# Designing a minibinder for 4'-phosphopantetheinyl transferase psf-1

The target is 4'-phosphopantetheinyl transferase psf-1 from Lachnospiraceae.

Target sequence: MENNANEAHIFWKSPDQQTEVWMKQVSGKTPEEKKEQSRSGYRLLAEMIKTRYAYDLEKETDSVMRTETGKPYLRLHPELFFNISHSGEWIACVLGNVPVGIDIQYHREIKLEQTARKICTPDEWKTFMQAGTEKGKKDFLFQIWTKKESYLKFTGDGIRRELCEISYEGCRFYRLVMPEGYSGMVCVEN

Starting binder: MEIDESDEEGKKLIKIIKKELSKLDDDPEDYNKVMKKIIKKVEDDGLDFDHDDIYDATREAIILE

Folding the sequences together gives this model.
Amino acid sequence: MENNANEAHIFWKSPDQQTEVWMKQVSGKTPEEKKEQSRSGYRLLAEMIKTRYAYDLEKETDSVMRTETGKPYLRLHPELFFNISHSGEWIACVLGNVPVGIDIQYHREIKLEQTARKICTPDEWKTFMQAGTEKGKKDFLFQIWTKKESYLKFTGDGIRRELCEISYEGCRFYRLVMPEGYSGMVCVEN
Amino acid sequence: MEIDESDEEGKKLIKIIKKELSKLDDDPEDYNKVMKKIIKKVEDDGLDFDHDDIYDATREAIILE
Repeated sequence: MENNANEAHIFWKSPDQQTEVWMKQVSGKTPEEKKEQSRSGYRLLAEMIKTRYAYDLEKETDSVMRTETGKPYLRLHPELFFNISHSGEWIACVLGNVPVGIDIQYHREIKLEQTARKICTPDEWKTFMQAGTEKGKKDFLFQIWTKKESYLKFTGDGIRRELCEISYEGCRFYRLVMPEGYSGMVCVEN
Repeated sequence: MEIDESDEEGKKLIKIIKKELSKLDDDPEDYNKVMKKIIKKVEDDGLDFDHDDIYDATREAIILE
């Protein structure tokens, strides 16, 4: 995509072509810029819908509503499912025809082992401990972080503390090819 | 997503989140009730955060505790 030089849009499509991810680089350095990233995510959603369905979401009044557990949905388009994530200087939006979740994470400084003990299942912990370098452990941990977050956003059941006991049911995962220093994961209903 | 704790509103948000999460006993079904309390306190204090960001910050606090 030679003419994509002004903004690095990284996107992905599912094998059945029904689910699509768009990404956009948006500064998130200041508090105001971080708040703007959320608004930019909804503008990206509107662009995706206009491109794919020739429909202008921004002309709707109160188009986005939230479930009791806080998951956003399209009031007038129950057949369209979306989810948004932002981290670092990136925003990502997934759009599909079945329930979806997405999470992207900038590889910021964290307490790797403490976090891994809290969120890893026993099998994930074994893999974490077998990584050969500090970078390898960090990469794996953020991959697992995005997997769990994308799953929770897919289910829409809200907040859970016991991430180390999560059973990934009714979906499949697709790892996104991300810019260096980021992890990304999409969860799509079976 | 990352909340800027050098910012006064960011500090207030994180303080609300940590206080409400610290009230949880061993009952995991209370997490969505706690989330509703967090949102209510953010709104009552006039803090300008989108609900998605409040949810994301709360999940992050649980992971990074």

All structures and binding outcomes here are computed predictions, not measurements.

## Round 1

What does D56→L/R59→K do to the starting binder, our first parent?

Prediction: It ranks worse, and the parent stays. In the binder's third helix, K59 keeps arginine's salt bridge to target E149 and its packing against target I159. D56 only grazes target K153, and L56 finds no steady partner. The binder's N-terminus also loses contacts with target H86 and R108, a possible cost that neither change can be blamed for alone.

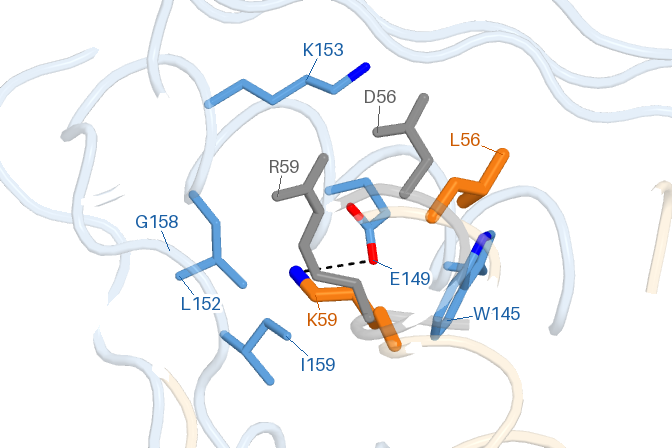
D56→L/R59→K near target E149, K153 and I159, with old side chains gray, new ones orange and target residues blue. In every panel, a dashed line is a polar contact in that particular model; only those that persist from model to model count as bonds in the text.

## Round 2

How does the parent respond to D4→Q/E60→L?

Prediction: The pair is harmful and is dropped. Binder Q4, in the opening loop, trades packing against target P31 for a hydrogen bond to K34. In helix 3, L60 still lies against target R108 and W145 but cannot form glutamate's salt bridge with R108. That lost charge pairing is a plausible cause.

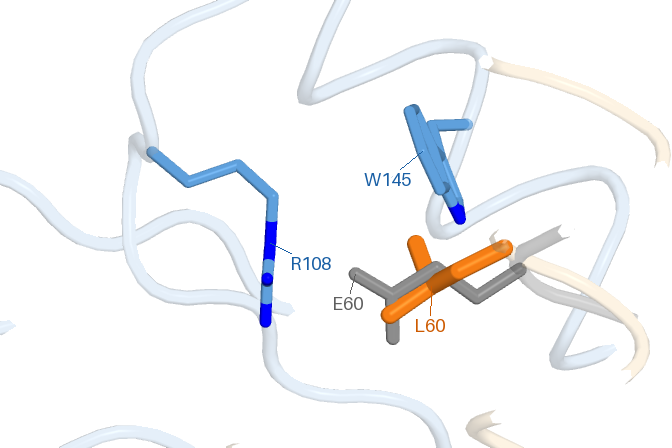
E60→L beside target R108 and W145.

## Round 3

What happens with D4→Q/D7→I?

Prediction: The design falls far behind the parent. Both aspartates in the binder's opening loop rest against target P31, whereas neither replacement holds a steady contact. The binder shifts, and its first two residues lose contacts with target H86, S87 and G88. This acidic loop may help position the N-terminus.

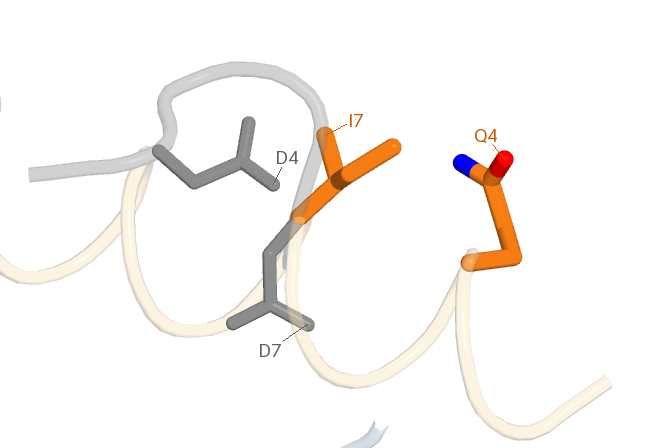
D4→Q/D7→I, with the old binder laid onto the new pose and no target residue close enough to draw.

## Round 4

Where does P28→R/D56→W leave the design?

Prediction: It ranks about level, so the parent stays. Binder loop position 28 has no steady target contact either way. W56 lays its large ring against target Q105, R108, W145 and E149. Meanwhile, binder E2 loses its salt bridge to target R108, and binder D52 its hydrogen bond to target Y42. Gains and losses may cancel.

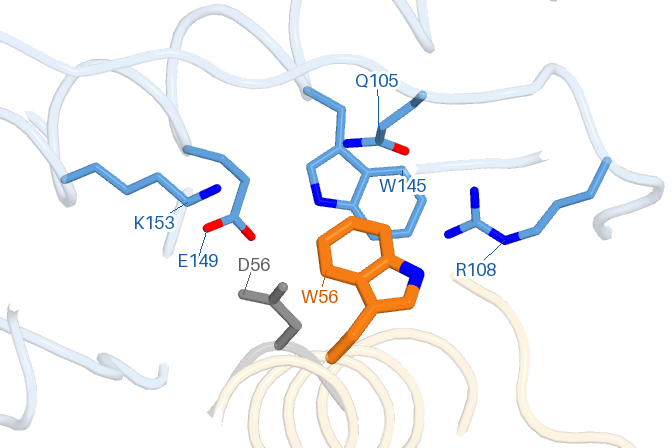
D56→W among target Q105, R108, W145, E149 and K153.

## Round 5

What is the effect of M1→I/I63→V?

Prediction: The variant ranks worse and is set aside. Near the end of helix 3, binder I63 fits against a hydrophobic patch of target I119, W145 and L163. Valine, one carbon smaller, no longer reaches L163. Binder I1 loses methionine's contact with target H86, and neighbouring E2 gives up its hydrogen bonds and salt bridge. Either end could account for the decline.

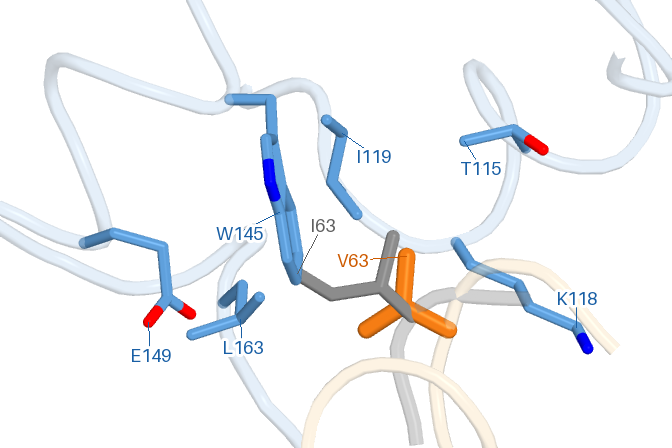
I63→V facing target I119, W145 and L163.

## Round 6

How does K36→L/D48→S compare with the parent?

Prediction: It comes out behind and is not kept. Binder K36, in helix 2, forms a salt bridge with target E68 that leucine cannot replace. In the following loop, the backbone of D48 hydrogen-bonds to target K35, which S48 only brushes. Both changes remove a charge facing its opposite, which may explain the result.

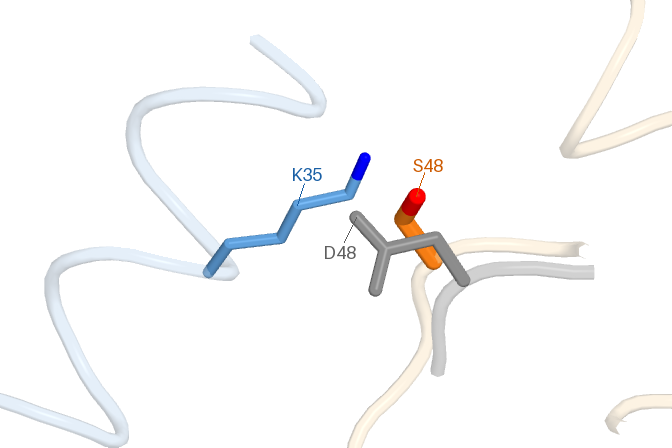
D48→S next to target K35.

## Round 7

What follows from Y31→T/R59→Q?

Prediction: The design ranks better and becomes the parent. In helix 2, binder T31 keeps tyrosine's packing against target I159 and adds a hydrogen bond to its backbone. Binder Q59 gives up the salt bridge to target E149, but packs against L152 and hydrogen-bonds to the backbone of R160. It also removes a positive charge near target K153. The gain may come from a closer fit to this target loop, though the two changes share any credit.

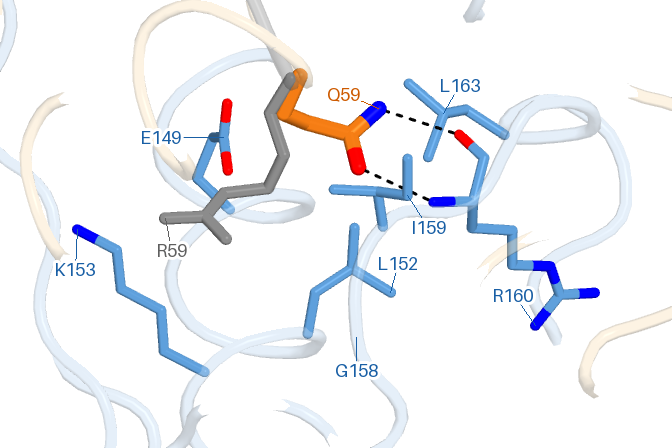
R59→Q among target E149, L152, K153, I159 and R160.

## Round 8

How does the new parent take E2→D/E60→K?

Prediction: The changes are harmful, and both glutamates stay. The shorter binder D2 keeps the salt bridge to target R108 and the hydrogen bond to the G88 backbone, but loses contact with S87. Binder K60 still lies against target W145, yet now sets a positive charge beside R108. As in round 2, the result is consistent with a preference for an acid at position 60.

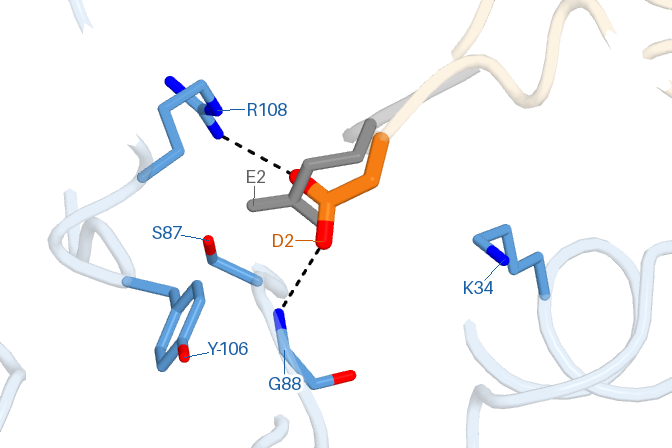
E2→D near target S87, G88 and R108.

## Round 9

What does D56→F/I62→V do in helix 3?

Prediction: It ranks far worse and is discarded. In this parent, binder D56 forms a salt bridge with target K153, whereas F56 only packs against Q105. Binder I62 spans target I159, R160 and R161, but valine reaches just R161. Binder Q59 also loses packing against target E149 and L152. Since tryptophan was tolerated at 56 in an earlier parent, bulk alone is an unlikely explanation.

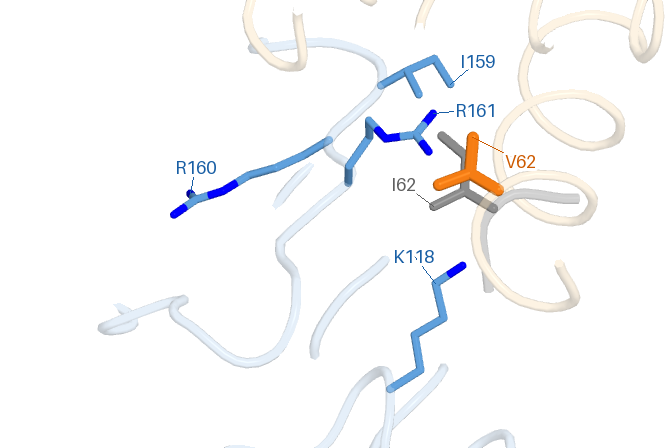
I62→V beside target I159, R160 and R161.

## Round 10

How does M1→F/D50→S fare?

Prediction: It comes out ahead, and both changes enter the parent. Binder F1 keeps the packing and backbone hydrogen bond with target H86, and its broad ring adds contact with K34. In the loop before helix 3, binder S50 hydrogen-bonds to target S38, which D50 hardly touched, although binder D53 loses its own bond to S38. Either the extra packing or the rearranged hydrogen bonding could be responsible.

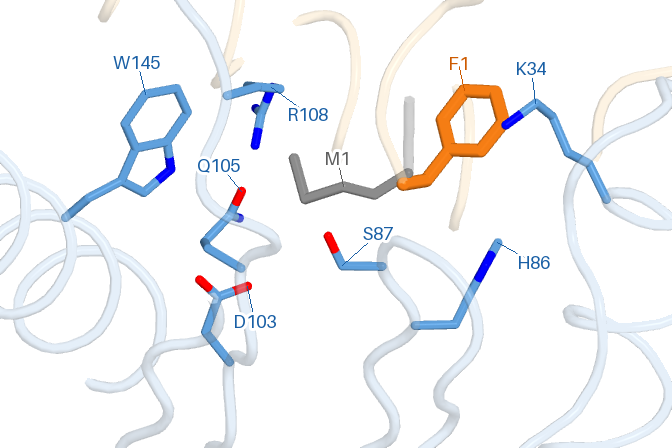
M1→F near target K34, H86 and S87.

## Round 11

What comes of D26→L/T31→Y?

Prediction: The design ranks far below the parent, which is retained. Binder L26, in helix 1, gains packing against target R161, where aspartate had no steady contact. The restored binder Y31 loses both of threonine's contacts with target I159. The whole binder shifts, and F1 and E2 lose contacts with target H86 and S87. Tyrosine was compatible with the starting pose, so its return may not be the whole explanation.

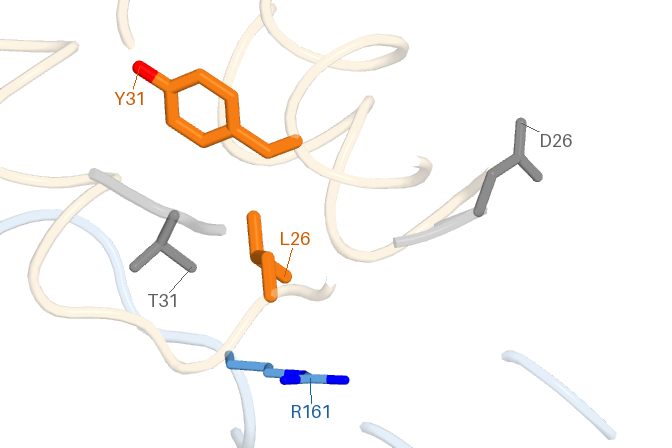
D26→L/T31→Y with target R161, the old binder laid onto the new pose.

## Round 12

What does F1→I/E2→M mean for the N-terminus?

Prediction: The pair is harmful and is left behind. Binder I1 still packs against target H86, but loses the backbone hydrogen bond and the contact with K34. Binder M2 lacks the carboxylate that suits hydrogen bonding to target S87 and G88, and merely skims nearby residues. Hydrophobicity alone seems insufficient here.

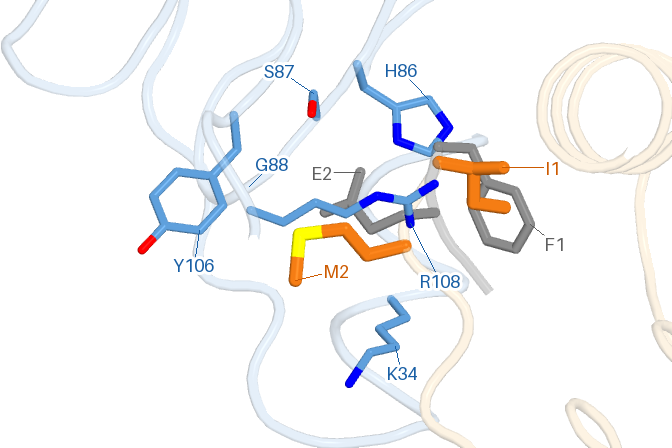
F1→I/E2→M near target K34, H86, S87, G88 and R108.

## Round 13

How does L24→A/D26→K in helix 1 compare?

Prediction: The ranking is essentially unchanged, and the parent stands. Binder A24 loses leucine's packing against target R161, while neither aspartate nor lysine at 26 touches the target steadily. The L24 contact appears dispensable.

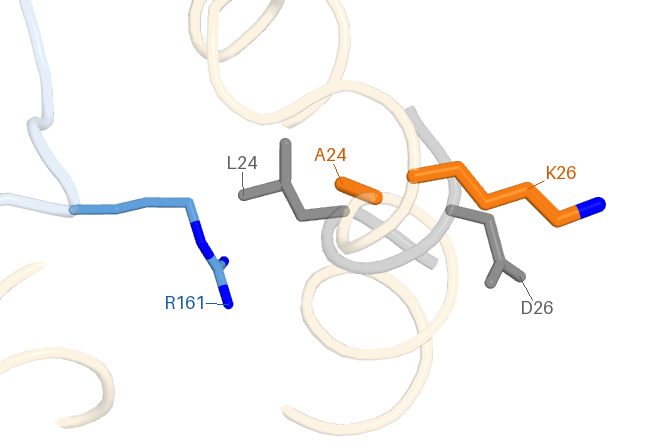
L24→A/D26→K near target R161.

## Round 14

What happens under L24→A/E65→S?

Prediction: The changes are harmless but bring no gain, so neither is kept. Binder A24 scarcely reaches target R161. The binder's last residue, E65, forms salt bridges with target K118 and R161 and a backbone hydrogen bond to Q114, while serine makes just a hydrogen bond to K118. Exposed terminal salt bridges may add little because water competes for the charges.

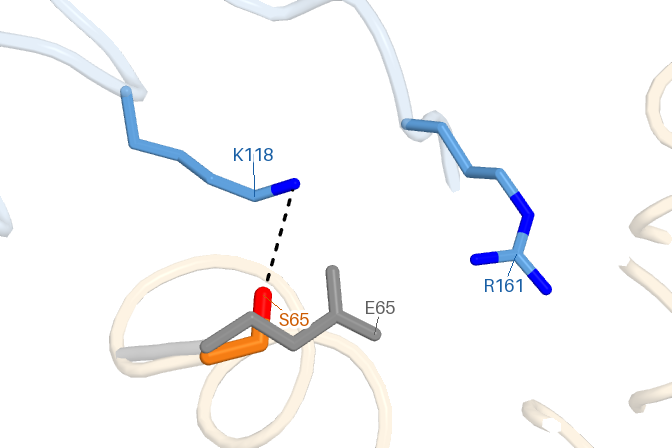
E65→S beside target K118 and R161.

## Round 15

Where does E43→K/E65→S rank?

Prediction: It ranks about the same, and the parent is retained. Binder position 43, in helix 2, has no steady target contact with either charge. Here binder S65 only grazes target Q114 and K118, again suggesting that the terminal salt bridges are optional.

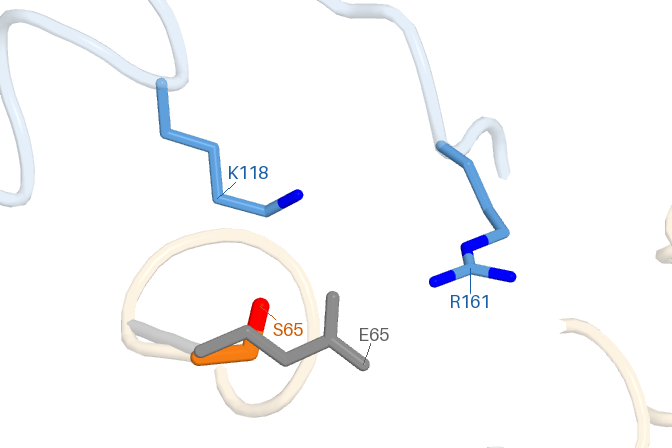
E65→S with target K118 and R161.

## What the predictions favor

The best design comes from round 10. It carries M1→F/Y31→T/D50→S/R59→Q and ranks better than the start, with a confidently predicted interface.

Final binder: FEIDESDEEGKKLIKIIKKELSKLDDDPEDTNKVMKKIIKKVEDDGLDFSHDDIYDATQEAIILE

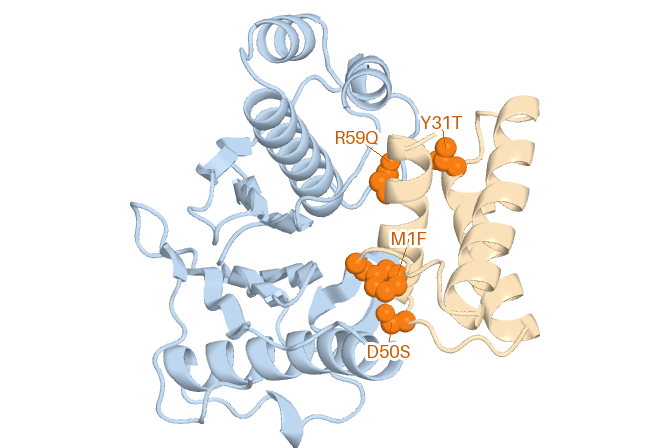
The final complex, with the target pale blue, the binder pale orange and side chains that differ from the start as orange spheres.

Because changes came in pairs, preferences at single positions are inferences. Binder helix 3 carries much of the modelled interface. The predictions favor full-sized hydrophobic side chains at its end: I62 against target I159 to R161, and I63 and L64 against the patch around target W145. Around target I159 and R160, they favor neutral polar residues that can hydrogen-bond to the backbone, as binder T31 and Q59 do.

At the N-terminus, the favored arrangement is an aromatic F1 against target K34 and H86, followed by E2 reaching S87 and G88. Binder S50 supplies a small hydroxyl for target S38. Complementary charges complete the fit, with binder E60 facing target R108, binder D56 facing K153, binder D48 facing K35 and binder K36 facing E68.

Binder positions 24, 28, 43 and 65 look tolerant of the replacements tried. The predictions argue against shortening I62 or I63, placing a positive charge beside target R108, or replacing the opening loop's acidic residues with hydrophobic ones.